The starting design is a 66-residue minibinder whose two helices lie against a helical stretch of its target, leucine-rich repeat-containing protein 39.

Target sequence: MTESAVCTGAVSAVKEVWEERIKKHHEDVKREKEFQHKLVRIWEDRVSLTKLKEKVTREDGRVILRIEKEEWKTLPSSLLKLNQLQEWQLHRTGLLKIPEFIGRFQHLIVLDLSRNTISEIPRGIGLLTRLQELILSYNKIKTVPKELSNCTSLEKLELAVNRDISDLPPEVRKM

Starting binder sequence: SNMSPIDRFEKSEADLAAFRKQNQKFIDMLDELDENDDMGDEEDAEFLEEIRKEIKKAFKLAKKLD

Structure prediction before any mutation:
């Protein structure tokens, strides 16, 4: 073995040790990124839930979510942890959508989302068999789903000032 | 690229330390929230405990190399 061959071998061995250490660090960074991604989601959910809980009041024996003149263009899924709410009173929040998960709120009696920018009523609305009042005046609703007829407790339906609203389904008109 | 192996290792070590520091910060914030209100579910609690174990293991290994 020549001195040149020995020196080359030693340099290669040193490089291999550093490359293995760098590879290990890259694997650990990747795992830490995956942890961070999930931690951020958990943290965001808990912060949003804290903010939502600050908007909950108890009035006349009812548990009410009340938000007025505060920007909430969307409602976070952390709201699902408050499924005991009996009223949503959300006005002038710029709300774009009734959440698809609305049907999970089985205790809802009043859903008042007047003066927002809502364009659709999700079919899941029909799962709210205790719902007595649905107030969607001053929105941008175009259609009313037939599933609304499944809300057998509904006593009040307000849809005034929805400029492009189409004819109500026959099932809903018969309510 | 143009970086020496030692420079590349130092950069990767700095990246790892930065992510671990940030992840510990999130854990500390979550612990503070839990002290004031029980907002966690069982799945989240299990995940957080798993991360705490991984961070503790990494710290223990680092002390061993000193």
């Amino acid at each position: 073995m020549t001195e040149s061959a020995v020196c080359t071998g030693a340099v290669s061995a040193v490089k291999e040790v550093w490359e293995e250490r760098i590879k290990k660090h890259h694997e650990d960074v990747k795992r830490e990124k995956e942890f961070q991604h999930k931690l951020v989601r958990i943290w965001e959910d808990r912060v949003s839930l804290t903010k939502l809980k600050e908007k909950v009041t108890r009035e006349d024996g009812r548990v009410i979510l009340r938000i007025e003149k505060e920007e909430w263009k969307t409602l976070p899924s952390s709201l699902l942890k408050l499924n005991q709410l009996q009223e949503w009173q959300l006005h002038r929040t710029g709300l774009l959508k009734i959440p698809e998960f609305i049907g999970r709120f089985q205790h809802l009696i009043v859903l008042d989302l007047s003066r927002n920018t809502i364009s659709e009523i999700p079919r899941g609305i029909g799962l709210l068999t205790r719902l007595q009042e649905l107030i969607l005046s001053y929105n941008k609703i175009k259609t009313v789903p037939k599933e609304l007829s499944n809300c057998t407790s509904l006593e009040k339906l307000e849809l005034a000032v929805n400029r492009d609203i189409s004819d109500l389904p026959p099932e809903v008109r018969k309510m | 690229s143009n970086m020496s192996p030692i420079d590349r290792f130092e950069k990767s070590e700095a990246d790892l330390a930065a992510f671990r520091k940030q992840n510990q910060k999130f854990i500390d914030m979550l612990d503070e929230l839990d002290e004031n209100d029980d907002m966690g579910d069982e799945e989240d609690a299990e995940f957080l405990e798993e991360i705490r174990k991984e961070i503790k293991k990494a710290f223990k290994l680092a002390k061993k190399l000193d």

All structures here are predicted, and every outcome comes from comparing those predictions, with nothing measured.

The binder's first helix supplies most of the interface. Its Phe9 nestles among target Trp18, Arg21, Ile22 and His25, its Leu16 and Phe19 cover the middle of the site, and its Phe26 and Leu30 meet a hydrophobic patch running from target Leu39 to Trp43. Beyond that patch, binder Asp34 and Asp37 pair with target Arg46 and Lys53, respectively. The second helix leans on target Phe35, Leu39 and Ile42. Each round mutates the best design so far, called the template, and is judged against it.

## Round 1: Position 34

Problem. What follows from Asp34→Glu, which lengthens an acidic side chain late in the binder's first helix?

Solution. The mutation is strongly favored by the calculation. Asp34 forms a salt bridge with target Arg46, whereas Glu34 reaches both Arg46 and Lys81, plausibly thanks to its extra methylene group. The binder also shifts. Its Leu16 gains contact with target His25 and Glu32, and its Ile27 with Phe35, while its Pro5 and Ile6 leave target Trp18 and its Arg8 parts from Glu19. The benefit may therefore reflect the new seating as well as the added bridge. This variant becomes the template.

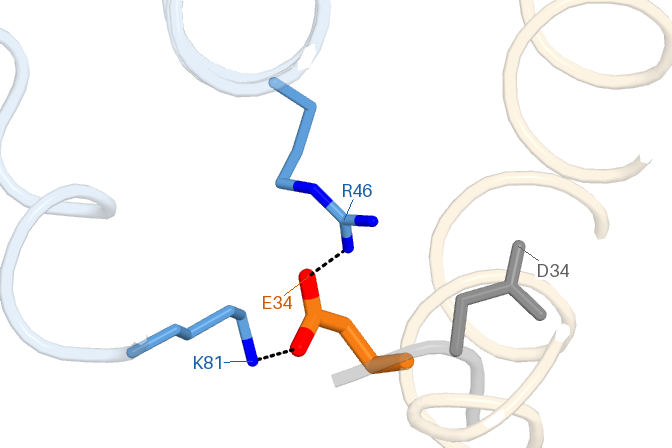
Asp34→Glu beside target Arg46 and Lys81, with the earlier binder overlaid on the new pose, the old side chain in gray, the new one in orange and target residues in blue. Only one of the repeated predictions is pictured each time, with dashes for its possible hydrogen bonds; the text counts only contacts that most of the models share.

## Round 2: Positions 33 and 52

Problem. How does the binder respond to Leu33→Gln + Arg52→Lys, one mutation in each helix?

Solution. The calculation strongly disfavors the pair. Leu33 rests against target Arg46, and Gln33 keeps that contact while adding Trp43. Arg52 lies against target Trp43, but Lys52 finds no lasting partner. The binder moves, regaining contacts near its N-terminus but losing the salt bridges from its Glu34 to target Lys81 and from its Asp44 to target Arg46. This looks like a partial reversal of the previous shift, though neither mutation can be blamed alone. The template stands.

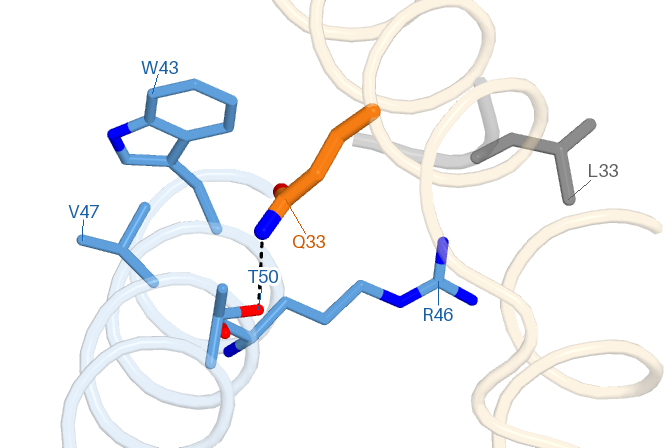
Leu33→Gln near target Trp43, Arg46, Val47 and Thr50, with the earlier binder overlaid on the new pose.

## Round 3: Positions 51 and 55

Problem. What happens when Ile51→Phe + Ile55→Trp puts aromatic rings on neighboring turns of the binder's second helix?

Solution. This variant is disfavored by a wide margin. In the template both isoleucines sit against target Trp43. The mutated binder cannot be placed reliably, so there are no new contacts to interpret. One possibility is that the larger rings do not fit where the isoleucines meet the tryptophan. Both isoleucines stay.

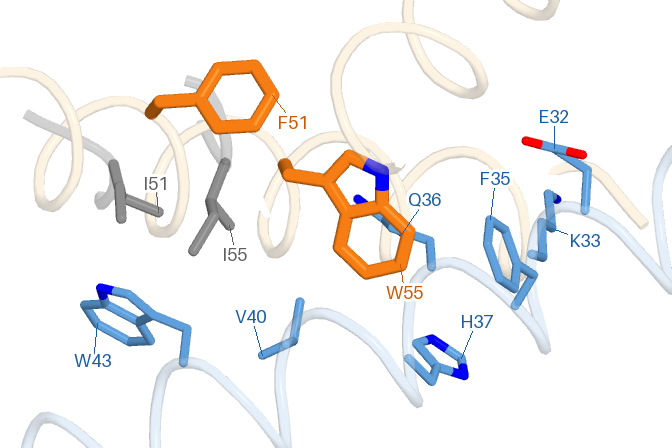
Ile51→Phe + Ile55→Trp overlaid on the template's pose, with target residues including Gln36, Val40 and Trp43.

## Round 4: Positions 27 and 44

Problem. Ile27→Lys + Asp44→Glu adds a positive charge to the binder's first helix and lengthens an acid in its second. How does the pair fare?

Solution. It is favored by the calculation. Lys27 lies on target Phe35 and Leu39 as isoleucine does, presumably using the hydrocarbon part of its side chain. Glu44 retains the salt bridge that Asp44 makes with target Arg46 and adds one with Lys53. Elsewhere, binder Ile6 returns to target Trp18 and binder Asn23 meets Phe35. A longer acid spanning basic residues is an appealing explanation, but the mutations are not tested separately. Both enter the template.

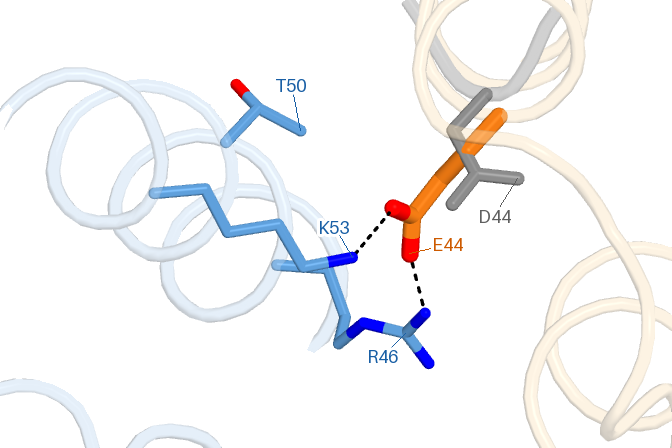
Asp44→Glu with target Arg46, Thr50 and Lys53.

## Round 5: Position 14

Problem. What is the effect of Ala14→Arg, a long charged side chain in place of a small one on the binder's first helix?

Solution. The calculation is indifferent to it. Neither alanine nor arginine makes a persistent contact with the target, which suggests that this position lies outside the interface and has room to spare. The template keeps Ala14.

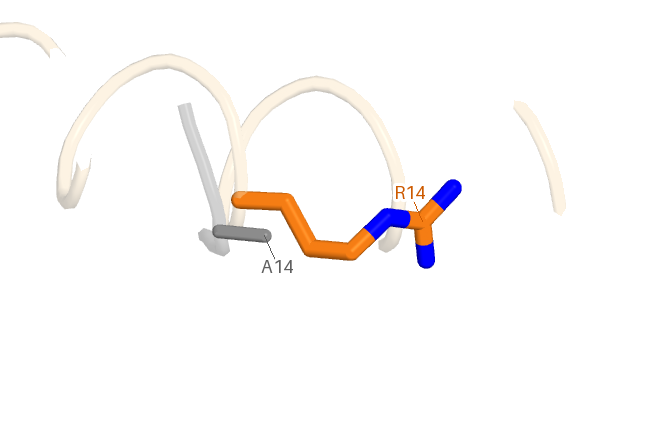
Ala14→Arg, with no target residue near enough to be drawn.

## Round 6: Position 26

Problem. How does Phe26→Arg fare, at a binder position facing the target's hydrophobic patch?

Solution. It is neither favored nor disfavored. Phe26 touches target Leu39, Val40 and Trp43, and Arg26 retains only Leu39. Meanwhile binder Asn23 gains a hydrogen bond to the backbone of target Glu32 and a contact with Leu39, and binder Phe59 reaches target His37. These gains may offset the loss of the ring. Even a well-surrounded residue can be replaceable, although with no advantage the arginine is not adopted.

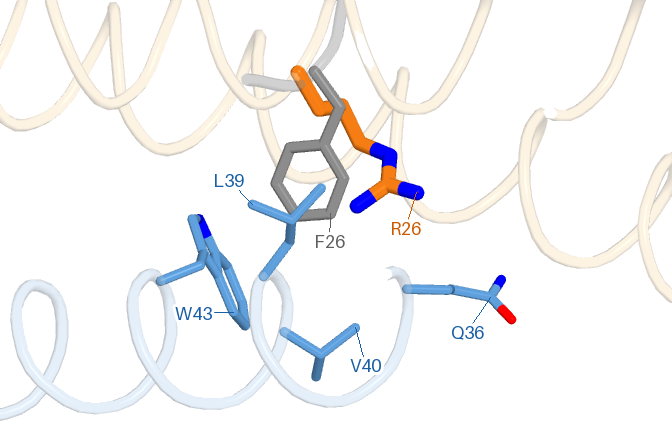
Phe26→Arg among target Gln36, Leu39, Val40 and Trp43.

## Round 7: Position 48

Problem. What does Leu48→Pro do in the binder's second helix?

Solution. The calculation disfavors it. Leu48 packs against target Arg46 and Val47 and makes a backbone hydrogen bond with Trp43, whereas Pro48 only grazes Trp43. Binder Asp37 picks up salt bridges with target Arg46 and Lys53, while binder Asp41 loses its bridge to Lys53. Proline has less reach than leucine and lacks the amide hydrogen that a helix uses, so both lost packing and a disturbed helix are likely costs. Leu48 is retained.

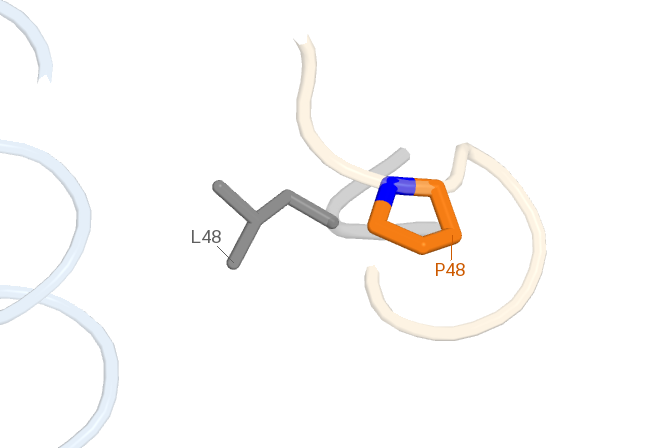
Leu48→Pro, with the earlier binder overlaid on the new pose and no target residue near enough to be drawn.

## Round 8: Positions 19 and 52

Problem. Phe19→Thr + Arg52→Leu makes one binder position more polar and another less so. What is the result?

Solution. The combination is heavily disfavored. Phe19 spreads across target Glu32, Lys33 and Gln36, while the small Thr19 merely brushes Glu32 and Gln36. Leu52 contacts target Glu44 where Arg52 contacts Trp43. Packing also loosens farther along, as binder Phe26 leaves target Val40 and Trp43, and binder Leu30 leaves Leu39. Removing the ring may deprive the first helix of a central support, but this round alone cannot separate the two mutations. Neither is kept.

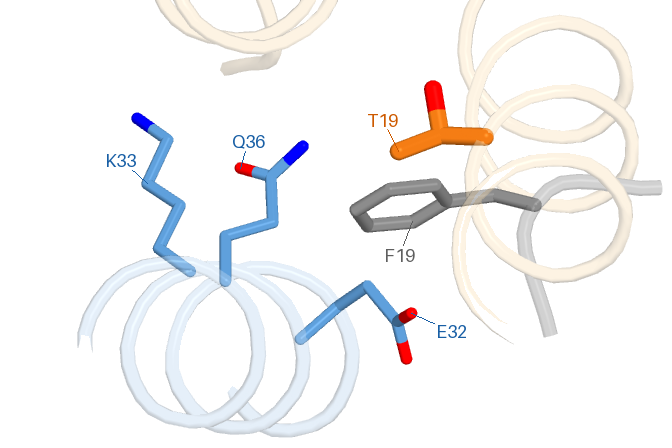
Phe19→Thr opposite target Glu32, Lys33 and Gln36.

## Round 9: Position 20

Problem. What comes of Arg20→Lys, an exchange of basic residues midway along the binder's first helix?

Solution. The calculation shows no real preference. Arg20 forms salt bridges with target Asp28 and Glu32, and Lys20 loses both while still lying against Glu32. These bridges apparently add little, perhaps because surface charges can be satisfied by water instead. Arg20 remains in the template.

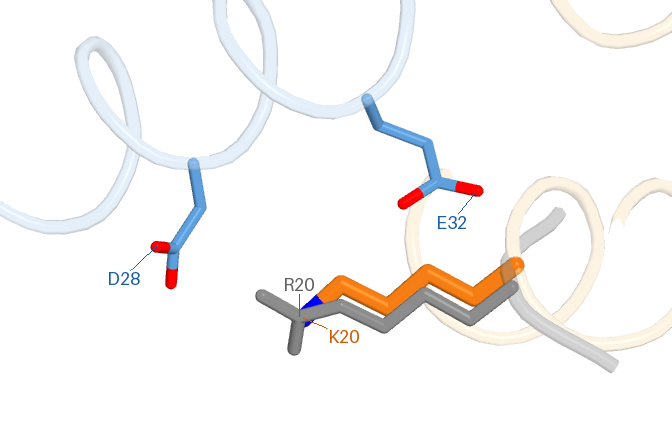
Arg20→Lys with target Asp28 and Glu32.

## Round 10: Positions 59 and 65

Problem. How is Phe59→Ile + Leu65→Pro received, toward the end of the binder's second helix?

Solution. The outcome is neutral. Ile59 has only a glancing contact with target Gln36, on which Phe59 rests, but neighboring binder Ala58 gains a backbone hydrogen bond to that glutamine. Pro65 touches target Val29 just as Leu65 does. Unlike position 48, position 65 is almost at the chain's end, where a proline probably has little helix to disrupt. The template is unchanged.

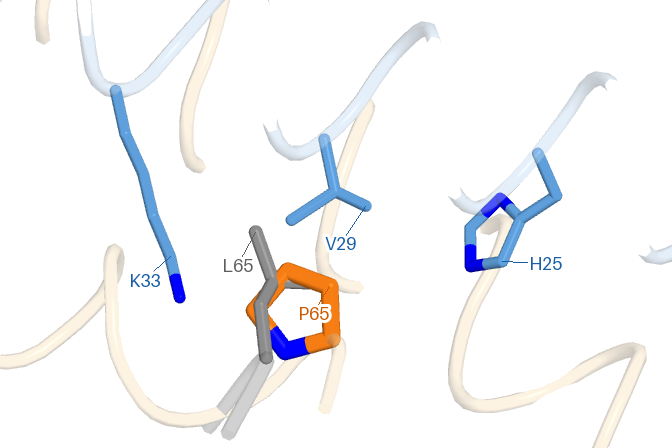
Leu65→Pro near target His25, Val29 and Lys33.

## Round 11: Positions 23 and 65

Problem. What happens with Asn23→Asp + Leu65→Tyr, an acid in the binder's first helix and a ring at the tip of its second?

Solution. Together they are strongly disfavored by the calculation. In the template, Asn23 hydrogen bonds to target Glu32 and sits against Phe35 and Gln36, while Leu65 touches target Val29. The variant yields no trustworthy placement for comparison. Aspartate would replace a hydrogen bond donor with a negative charge beside a glutamate, which makes repulsion a reasonable suspect. Still, tolerance of proline at position 65 does not clear the bulkier tyrosine. Both mutations are dropped.

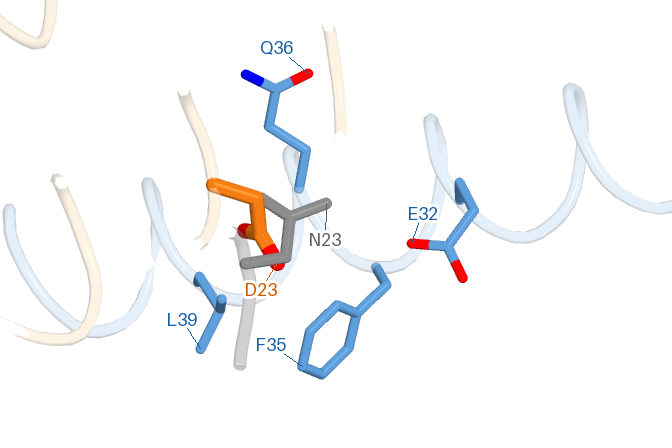
Asn23→Asp with target Glu32, Phe35, Gln36 and Leu39.

## Round 12: Position 52

Problem. What does the binder mutation Arg52→Leu do on its own?

Solution. Alone, it is neither favored nor disfavored by the calculation. Leucine packs against target Trp43 as arginine does, so a positive charge seems unnecessary here. This points to Phe19→Thr as the likely source of the loss in round 8, either by itself or in combination with Leu52. The template retains Arg52.

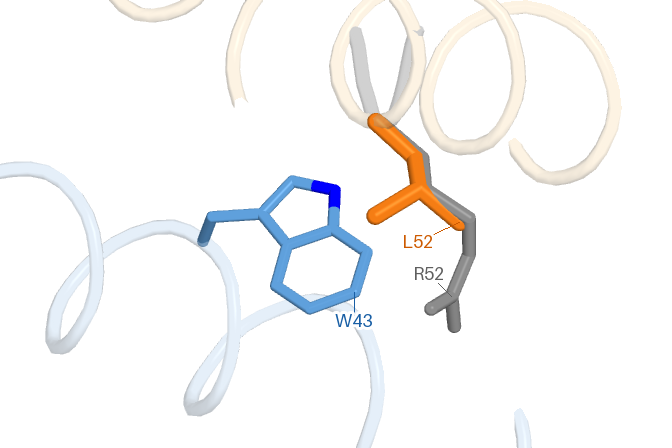
Arg52→Leu beside target Trp43.

## Round 13: Positions 30 and 34

Problem. How does Leu30→Phe + Glu34→Pro fare in the closing turns of the binder's first helix?

Solution. The pair is disfavored. Leu30 contacts target Leu39, Ile42 and Trp43, and Phe30 trades Leu39 for Arg46. Pro34 makes a backbone hydrogen bond with target Arg46 but cannot form the glutamate's salt bridges to Arg46 and Lys81. Binder Lys27 also loses target Phe35, and binder Asp37 replaces Asp41 as a partner of target Lys53. A cost from removing the acid would agree with round 1, though the ring or helix strain may contribute. Neither mutation goes forward.

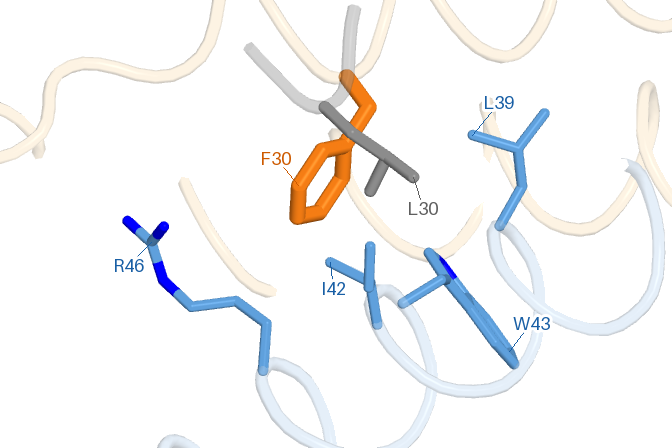
Leu30→Phe among target Leu39, Ile42, Trp43 and Arg46.

## Round 14: Position 12

Problem. What is the effect of Ser12→Lys, at a binder position facing target His25?

Solution. The calculation treats the two designs about equally. Ser12 lies against target His25 and hydrogen bonds to it, whereas Lys12 hardly meets it. Binder Glu13 forms a hydrogen bond to His25 instead, giving up its salt bridge with target Arg21. That exchange of partners may be why little changes overall. Ser12 stays.

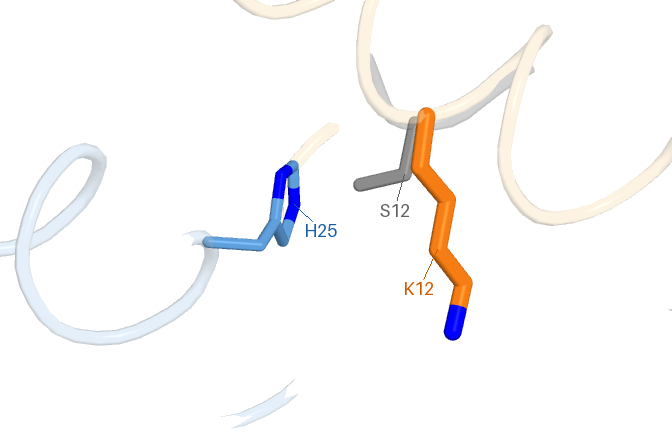
Ser12→Lys next to target His25.

## Round 15: Positions 5 and 6

Problem. What follows from Pro5→Ala + Ile6→Ala at the beginning of the binder's first helix?

Solution. The pair is neutral in the calculation. Position 5 has no stable contact with either side chain, and Ala6 only skims target Trp18, against which Ile6 packs. Binder Glu13 again moves from target Arg21 to His25. This tip appears to contribute little, consistent with its loss of contacts in round 1. The template is kept.

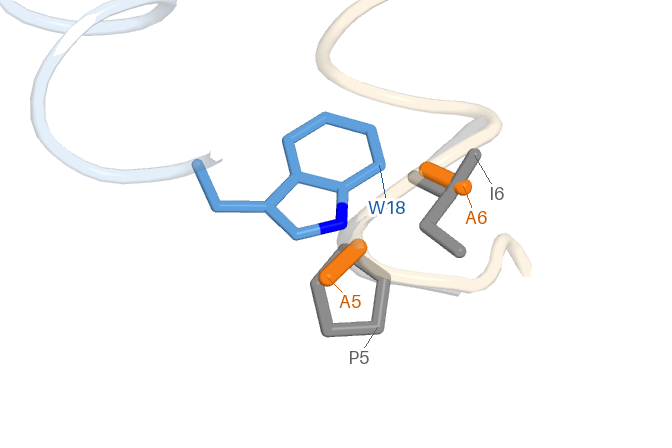
Pro5→Ala + Ile6→Ala near target Trp18.

## What the target asks of a binder

The best design overall is the template from round 4, carrying Ile27→Lys + Asp34→Glu + Asp44→Glu. It is strongly favored over the start, and its interface is predicted with confidence.

Final binder sequence: SNMSPIDRFEKSEADLAAFRKQNQKFKDMLDELEENDDMGDEEEAEFLEEIRKEIKKAFKLAKKLD

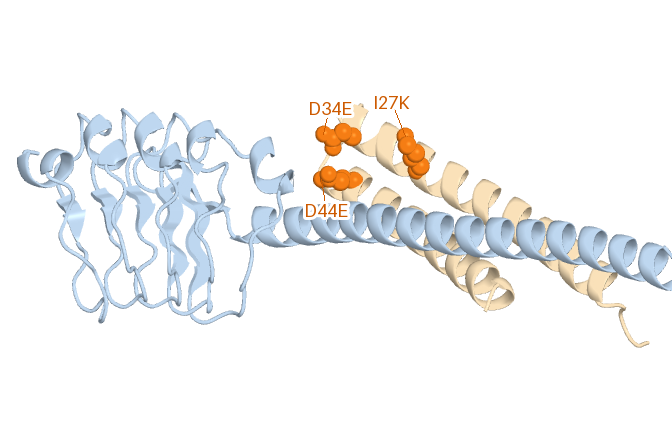
The whole final complex, with the target in pale blue, the binder in pale orange and the side chains that differ from the start as orange spheres.

The predictions favor long acidic side chains facing target Arg46, Lys53 and Lys81. Glutamate at binder position 34 has the clearest support, while glutamate at 44 is supported only together with lysine at 27. Around target Trp43, they favor designs that keep aliphatic residues at binder positions 30, 33, 48, 51 and 55, though only Leu48 is tested alone, and only against proline. In the middle of the site, they appear to prefer a large hydrophobic side chain at binder position 19 and a neutral hydrogen bond donor at 23. Binder Phe9 and Leu16 also make broad contacts but are never varied.

The predictions tolerate the substitutions tried at binder positions 5, 6, 12, 14, 20, 26 and 59, as well as leucine alone at 52 and proline at 65. They argue against proline at 48, paired aromatic rings at 51 and 55, and the combinations that put glutamine at 33, shrink Phe19, remove Glu34 or place an acid at 23 beside target Glu32.